The binder covered a surface of helices, strands and loops on a GIY-YIG catalytic domain-containing protein from Actinomycetes. This surface was rich in arginine and lysine, with acidic, polar and hydrophobic side chains scattered among them. The binder was a 71-residue minibinder.

Target sequence: MLDDAIVQLATANLLSAPHALDNTTALPTTAGVYAWWARPDVLAAFPGIANSGDTKQRMLYLGKASRLRSRVASNHLRDSGRSTLRRTLAGLLMPTEGYRTTWTDRVVLIPEDEARLTGWMHQHLALTWSEHEDPVPLETELISQLHPPLNVDGAQHGSTRDSVKQARAFYYASAGPRPDE

Starting binder sequence: KATQEEKQEAVDYIKELIEEAGDDADIDAVFAIVREKFKDNPALRSFANRFRDRLSGDNPDPDELQALMNE

Computed backbone of the complex, before any changes:
């Protein structure tokens, strides 16, 4: 069982004023948890908790990494094949942005649309993090307490969780049948 | 179509490989092994590829994985 003090410290760090990620080298290379934030009018159907350090920001997504900088910079900001956040955002935004997918060994955005989604994320999202050497149980506890709306295990039962699942399903279906099927 | 028994066997094998690889297992390396094991069963290979795709993210949905089992 996690110490309450560890959870409280991580919560305070995650709810501090979020950083715009123009330069991902500011992220530590160590393990920890992170949260993505946006103003309320960004994805308004998915209300999250308010940030303490910048009350105009709402939590959207919470995750963990063995290497924080790599997880954010290489996966979330570049690679729909390794980022559930990117896939969820792509699915939610496809009706307005027209993002297109294709098959590799998995469903991925085409390269132009990887770049477009990355641009969207830089424009609309900000990030907080908290270093911790054992992030897996910490992430589990934080998701259960903070209810990030774009995590399926964070959203409580109801329309928010169903909308996230639907967006992910839409993303996966958008590339059509796998070519070798 | 792969049968439920074939799908469950593949899932059990995948779990065993992930457990042997430990934390931060290279999912792509695991599924290279899986792909070779089931190379002569196109339906099960297709199932495994879709299962891998759902596991490749950082917030997998157990209900979605179960839905793939039920197809």
């Amino acid at each position: 069982m996690l110490d309450d003090a560890i959870v409280q410290l991580a919560t305070a760090n995650l709810l501090s004023a979020p950083h715009a990620l123009d330069n991902t080298t500011a992220l530590p290379t160590t393990a920890g948890v992170y949260a993505w934030w946006a103003r309320p009018d960004v994805l308004a159907a998915f209300p999250g908790i308010a940030n303490s350090g910048d009350t105009k920001q709402r939590m959207l997504y919470l995750g963990k990494a063995s290497r924080l900088r790599s997880r954010v910079a290489s996966n979330h900001l570049r690679d729909s094949g390794r980022s559930t956040l990117r896939r969820t955002l792509a699915g939610l935004l496809m009706p307005t942005e027209g993002y297109r997918t294709t098959w590799t060994d998995r469903v991925v955005l085409i390269p132009e649309d990887e770049a477009r989604l990355t641009g969207w994320m830089h424009q609309h999202l900000a990030l907080t993090w908290s270093e911790h050497e054992d992030p897996v149980p910490l992430e589990t506890e934080l998701i259960s307490q903070l209810h990030p709306p774009l995590n399926v295990d964070g959203a409580q039962h109801g329309s928010t969780r169903d909308s996230v699942k639907q967006a992910r399903a839409f993303y996966y279906a958008s590339a059509g049948p796998r070519p070798d099927e | 179509k792969a049968t439920q028994e074939e799908k469950q066997e593949a899932v059990d094998y995948i779990k065993e490989l992930i457990e042997e690889a430990g934390d931060d297992a290279d999912i792509d390396a695991v599924f290279a092994i899986v792909r070779e094991k089931f190379k002569d069963n196109p339906a099960l290979r297709s199932f495994a590829n879709r299962f891998r795709d759902r596991l490749s993210g950082d917030n997998p949905d157990p209900d979605e994985l179960q839905a793939l089992m039920n197809e």

All structures and changes in binding came from computational prediction, and none was measured. Each design was built on and compared with the best one so far, called the parent. The changes were always made in the binder. The starting sequence, which served as the first parent, could not be placed on the target with confidence.

D28W+D53V was predicted to bind more weakly than the parent. The changes replaced acidic residues in helices 2 and 3 with hydrophobic ones, removing negative charge that might have suited a basic surface. Neither sequence had a reliable binding pose, so no contact could explain the difference.

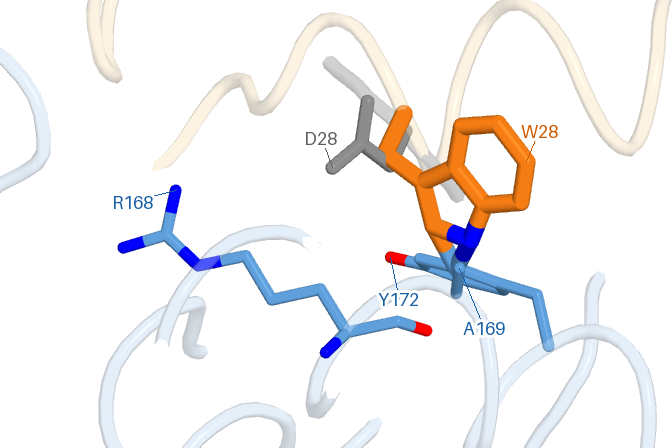
D28W near target R168, A169 and Y172, with the old binder laid onto the new pose; in the close-ups, old side chains are gray, new ones orange and target residues blue. Each close-up shows one of several predicted models, with close polar atoms joined by dashes; the discussion ignores those that don't recur across predictions.

The result for S46Q+D58F was that predicted binding deteriorated. S46Q lengthened a polar side chain in helix 3, and D58F exchanged a carboxylate in the following loop for an aromatic ring. The binder's position remained uncertain, and the two effects could not be separated.

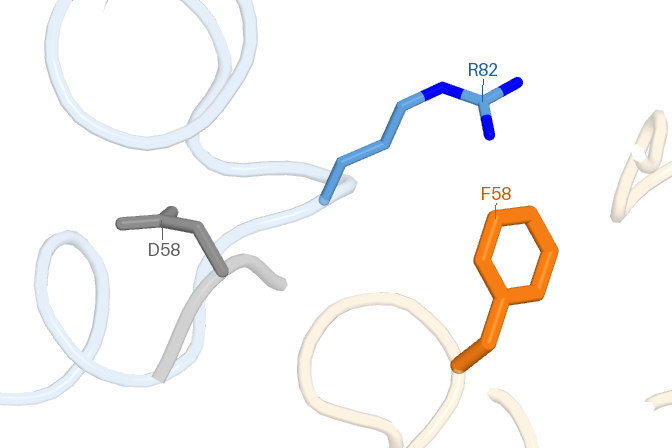
D58F near target R82, with the old binder laid onto the new pose.

Introducing R54E+D61T gave a decline in predicted binding. The first change reversed a charge in helix 3, and the second neutralized an acidic loop residue. Again, there was no dependable complex to interpret.

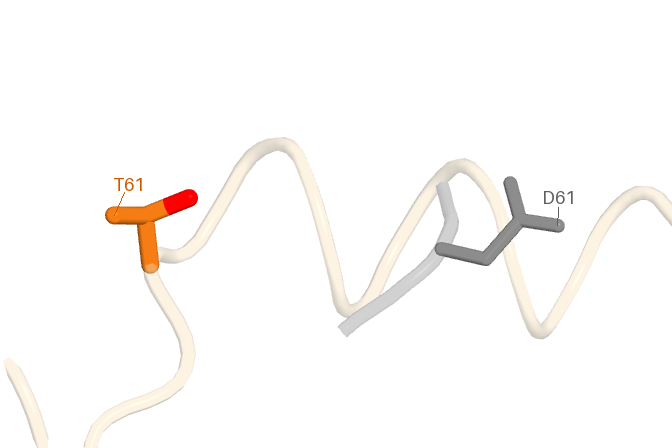
D61T, with the old binder laid onto the new pose and no target residue close enough to draw.

Against the parent, S46N+R54Y was weaker in the predictions. Placing an amide and an aromatic ring on helix 3 did not settle the binder on the target, and the starting sequence remained the parent.

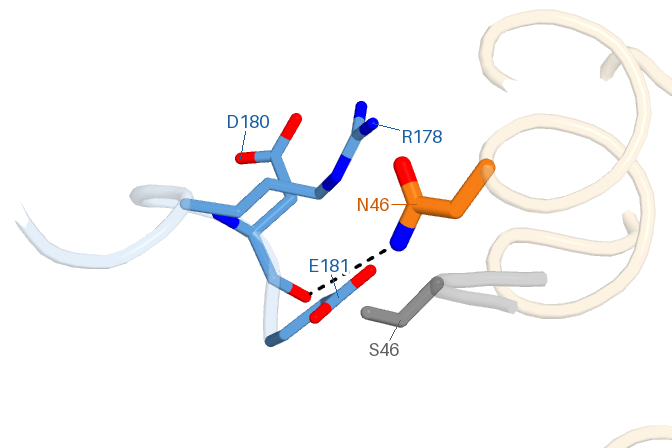
S46N with target R178, D180 and E181.

For N49L+G57A, the finding was that predicted binding improved greatly. The binder now adopted a defined pose. L49, in helix 3, packed against target R178, whose long aliphatic stem can accommodate a hydrophobic neighbor. A57, in the following loop, only grazed target K64 and R71. These modest contacts seemed insufficient for so large a gain. Leucine favors a helix more than asparagine does, and alanine restricts the backbone more than glycine, so the pair may also have steadied this part of the binder. Neither change was tested alone, and both were carried forward.

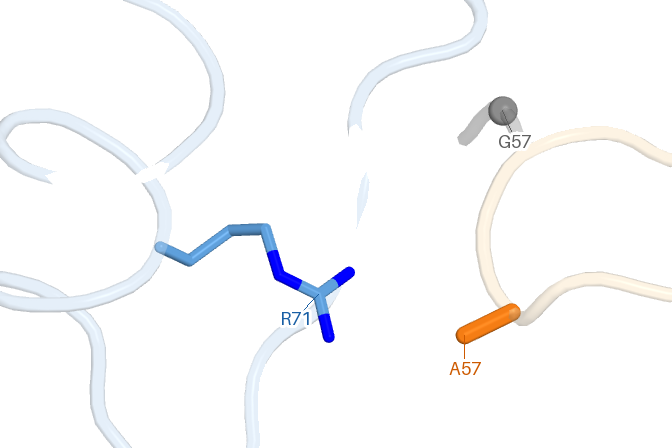
G57A beside target R71, with the old binder laid onto the new pose.

Introducing D12E+D23Y produced essentially no shift in predicted binding. Position 12, in helix 1, made no persistent target contact with either acid. In the loop after that helix, D23 had only brushed target S66, whereas the larger Y23 lay against target K64, S66 and V136. The added packing brought no net benefit in this pairing, and the parent was retained.

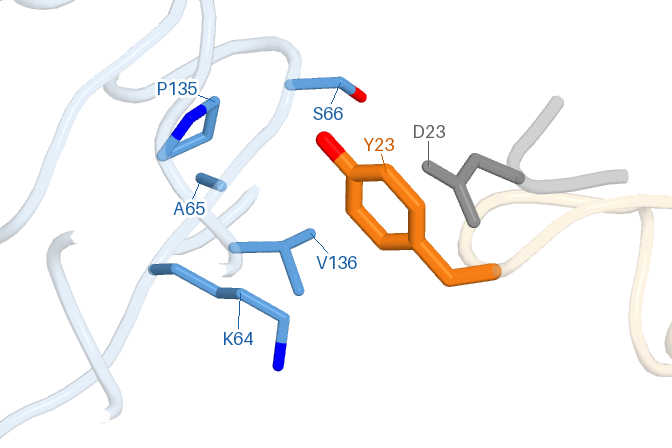
D23Y with target K64, A65, S66, P135 and V136, with the old binder laid onto the new pose.

D61M+E64M was predicted to be far weaker than the parent. Binder D61 had packed against target V152 and formed a salt bridge with target K165, while binder E64, in helix 4, had rested against target Y172. With both methionines, the pose became unreliable. Methionine can pack but cannot pair with a lysine's charge, so loss of the salt bridge was a plausible cause, although the change at position 64 may have contributed.

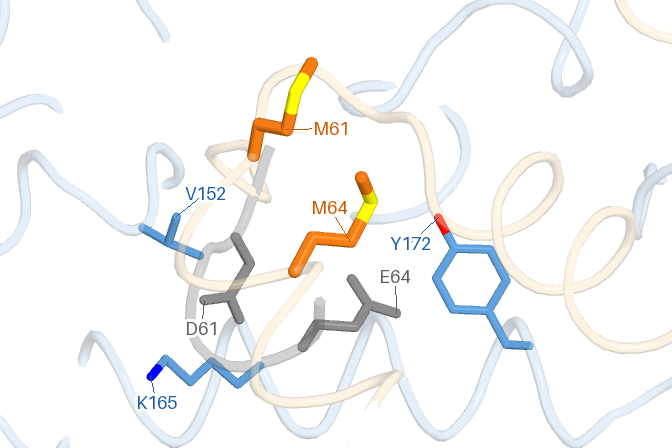
D61M+E64M with target V152, K165 and Y172, with the variant laid onto the earlier design's pose.

The outcome for I27W+D53Q was that predicted binding deteriorated sharply. In the parent, I27 of helix 2 packed against target R82, and D53 of helix 3 formed a salt bridge with target R87 and touched target R106. The design could no longer be placed confidently. Glutamine lacked the charge that matched R87, and tryptophan may have been too bulky for the isoleucine's site. Either could have accounted for the loss.

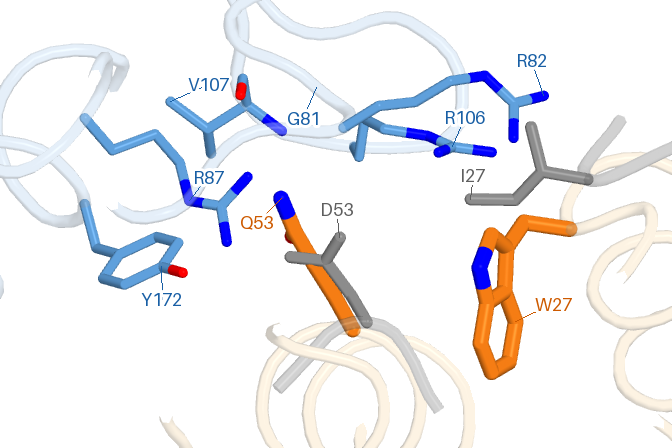
I27W+D53Q with target G81, R82, R87, R106, V107 and Y172.

Introducing R45N+R54Y led to a large decline in predicted binding. Both changes lay in helix 3, where R45 had no steady target contact and R54 packed against target Y172. No reliable pose remained. Position 54 was the likelier source, since a rigid ring may not reproduce the way a flexible arginine lies along a tyrosine, but an indirect role for R45 could not be excluded.

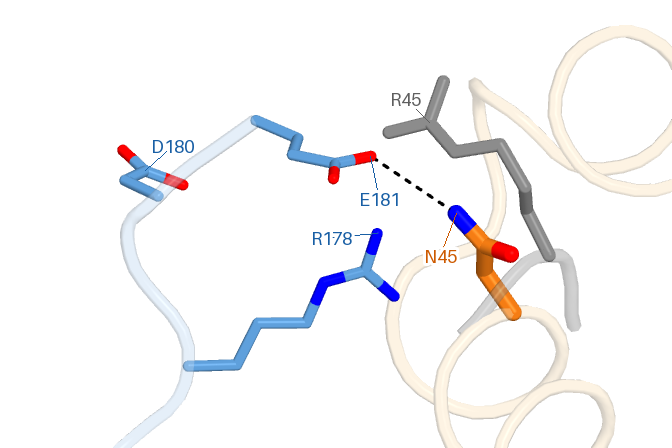
R45N with target R178, D180 and E181.

Relative to the parent, F31L+A57V was predicted to be weaker. F31, in helix 2, had packed against target D105 and R106, whereas the smaller L31 reached only D105. V57 packed against target R82 and T84 in place of the alanine's light contacts with K64 and R71. Losing an aromatic ring beside an arginine may have been costly, or the branched valine may have fitted the loop poorly. The new packing at position 57 did not yield a better design.

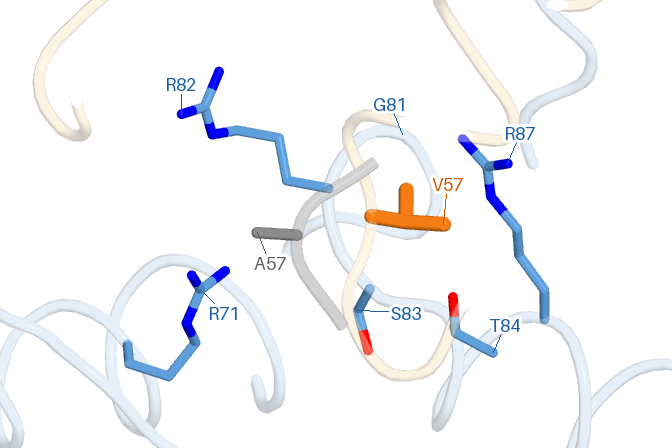
A57V with target R71, G81, R82, S83, T84 and R87.

With D61F+E64Y, the result was that predicted binding deteriorated severely. As with the methionines, there was no dependable pose to replace the one in which D61 met target V152 and K165 and E64 met target Y172. Flexible and aromatic substitutes had now fared alike, suggesting that added bulk could not stand in for at least one of these acids.

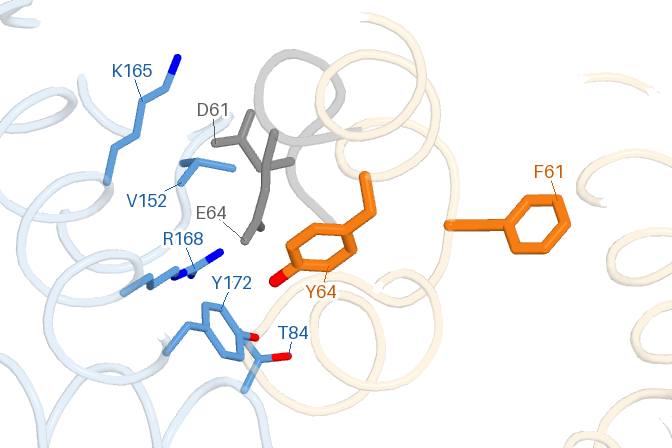
D61F+E64Y with target T84, V152, K165, R168 and Y172, with the variant laid onto the earlier design's pose.

Introducing D53L+A57S brought a steep decline in predicted binding. Leucine is close to aspartate in size but could not keep the salt bridge to target R87, and serine added a hydroxyl where alanine had skimmed target K64 and R71. The binder's placement became uncertain. Valine, glutamine and leucine at position 53 had all appeared in poorer designs, consistent with a need for negative charge there, though each came with a second change.

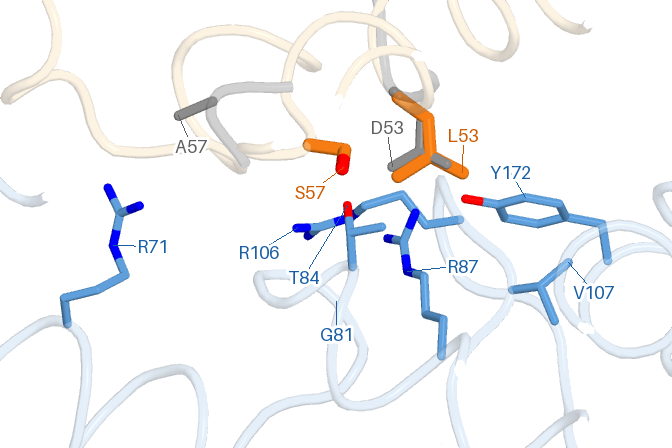
D53L+A57S with target R71, G81, T84, R87, R106, V107 and Y172, with the variant laid onto the earlier design's pose.

Compared with the parent, D12E+E20K was predicted to bind more strongly. Both positions lay in helix 1, and neither made steady contact with the target before or after, so the contacts did not explain the gain. An effect on the helix itself was possible, since glutamate favors helices more than aspartate and lysine suits a helix's C-terminal end. This design became the parent.

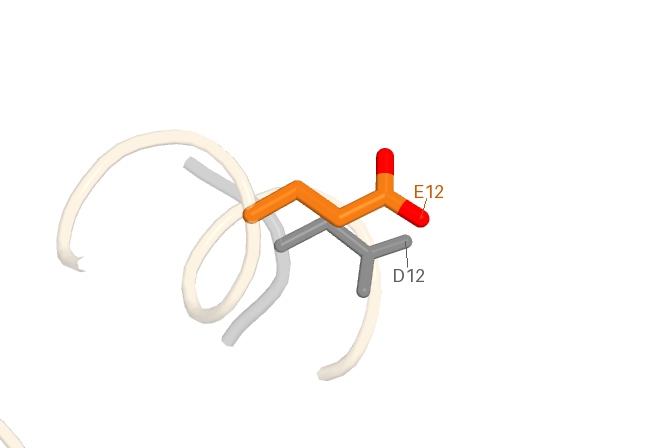
D12E, with no target residue close enough to draw.

The finding for V11A+D23Y was that predicted binding improved. Position 11, in helix 1, stayed clear of the interface. D23 in this parent had packed against and hydrogen-bonded to target S66. Y23 gave up that bond but spread across target K64, A65, S66 and V136, a patch whose aliphatic parts suit a broad ring.

Nearby contacts also shifted. Binder D24 lost a salt bridge to target R67 and packed against S66, while binder D28 gained one with target R82 but approached the like-charged D105. Binder F31 lost its packing on target R106, and binder R35 lost its salt bridge to D105. Because D23Y had brought no gain when paired with D12E, the improvement may have depended on V11A or on the inherited K20. Both new changes were carried forward.

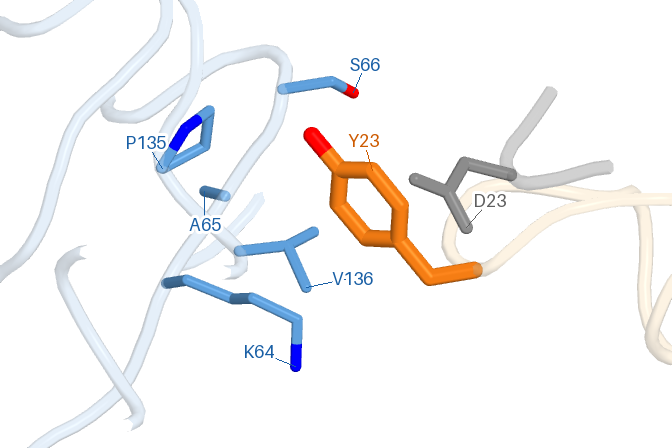
D23Y with target K64, A65, S66, P135 and V136, with the old binder laid onto the new pose.

Introducing R45K+D58A caused a large decline in predicted binding. K45 lightly touched target E181, where R45 had made no lasting contact. The loop residue D58 had hydrogen-bonded to target Y61 and T84, including the T84 backbone, formed a salt bridge with target R71, and packed against R71 and T84. A58 kept only the hydrogen bond from its own backbone to T84, and neighboring binder N59 lost its packing on Y61.

Elsewhere, the F31–R106 and R35–D105 contacts returned, and binder D28 and R35 were no longer close to like charges on the target, but this did not compensate. Since R45K was conservative, removal of the D58 carboxylate was the more probable cause. That reading also fitted the earlier result for the design containing D58F.

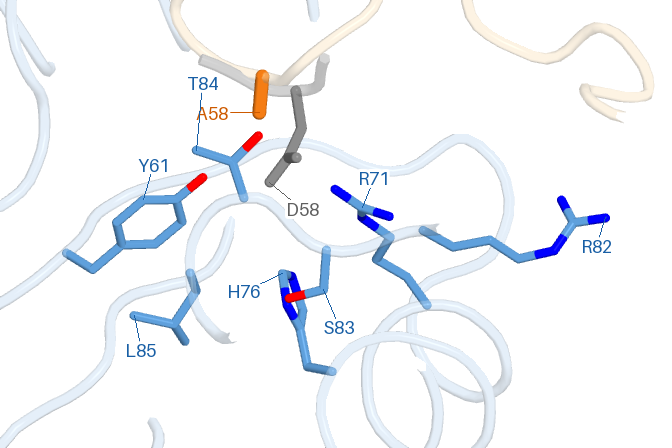
D58A with target Y61, R71, H76, R82, S83, T84 and L85.

Y23Q+R54F was far weaker than the parent in the predictions. It removed both the ring covering target K64, A65, S66 and V136 and the arginine lying against target Y172, leaving no trustworthy pose. Earlier parents had held a pose without Y23, whereas every design that replaced R54, with glutamate, tyrosine or phenylalanine, had fared worse. This pointed to position 54 without isolating it.

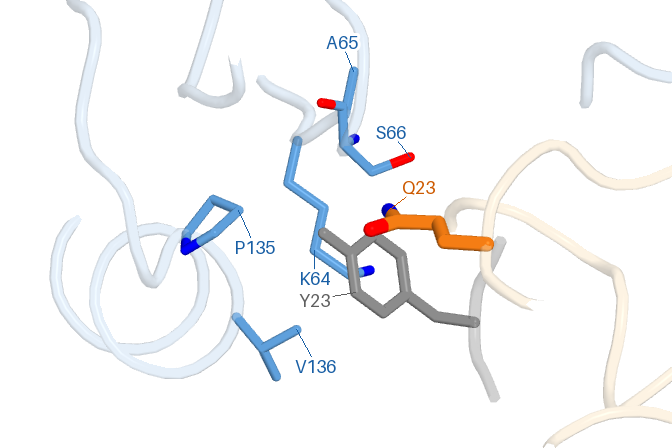
Y23Q with target K64, A65, S66, P135 and V136.

The best design overall therefore carried V11A+D12E+E20K+D23Y+N49L+G57A. It had a confidently modelled interface and was predicted to bind far better than the starting sequence.

Final binder sequence: KATQEEKQEAAEYIKELIEKAGYDADIDAVFAIVREKFKDNPALRSFALRFRDRLSADNPDPDELQALMNE

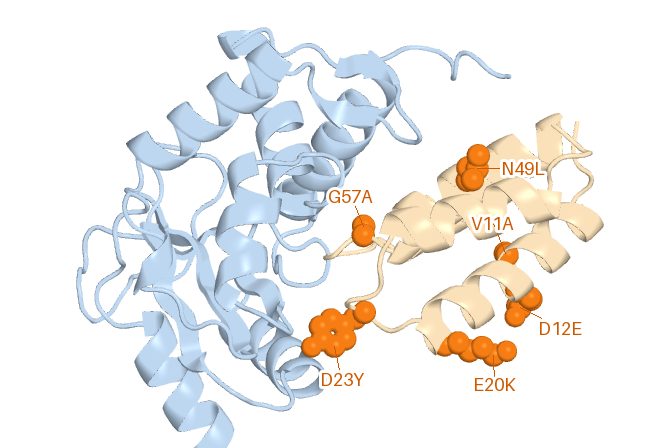
The final complex, with the target in pale blue, the binder in pale orange and side chains that differ from the start as orange spheres.

Taken together, the predictions favored a binder that met the target's basic residues with well-placed acids. In the final model, binder D58 paired with target R71 and hydrogen-bonded to Y61 and T84, D53 paired with R87, D61 and D63 with K165, and D28 with R82 and R106. Binder N59 added hydrogen bonds to target D153, R168 and the V152 backbone, and S46 bonded to E181. Packing came from binder R54 and E64 on target Y172, I27 on R82 and R106, F31 on D105, and Y23 on the patch around S66. Leucine at 49 and alanine at 57 were favored as a pair, though neither kept a steady contact in the final model, and the favored helix 1 residues also lay outside the interface.

The predictions disfavored designs that neutralized D53, D58 or D61 or replaced R54, and, on thinner evidence, those that enlarged positions 27 or 57. Because changes came in pairs, these preferences remained inferences. Overall, the models favored keeping the short acidic side chains and the arginine against Y172, with an aromatic ring at position 23 in a suitable background, over trading charged contacts for hydrophobic bulk.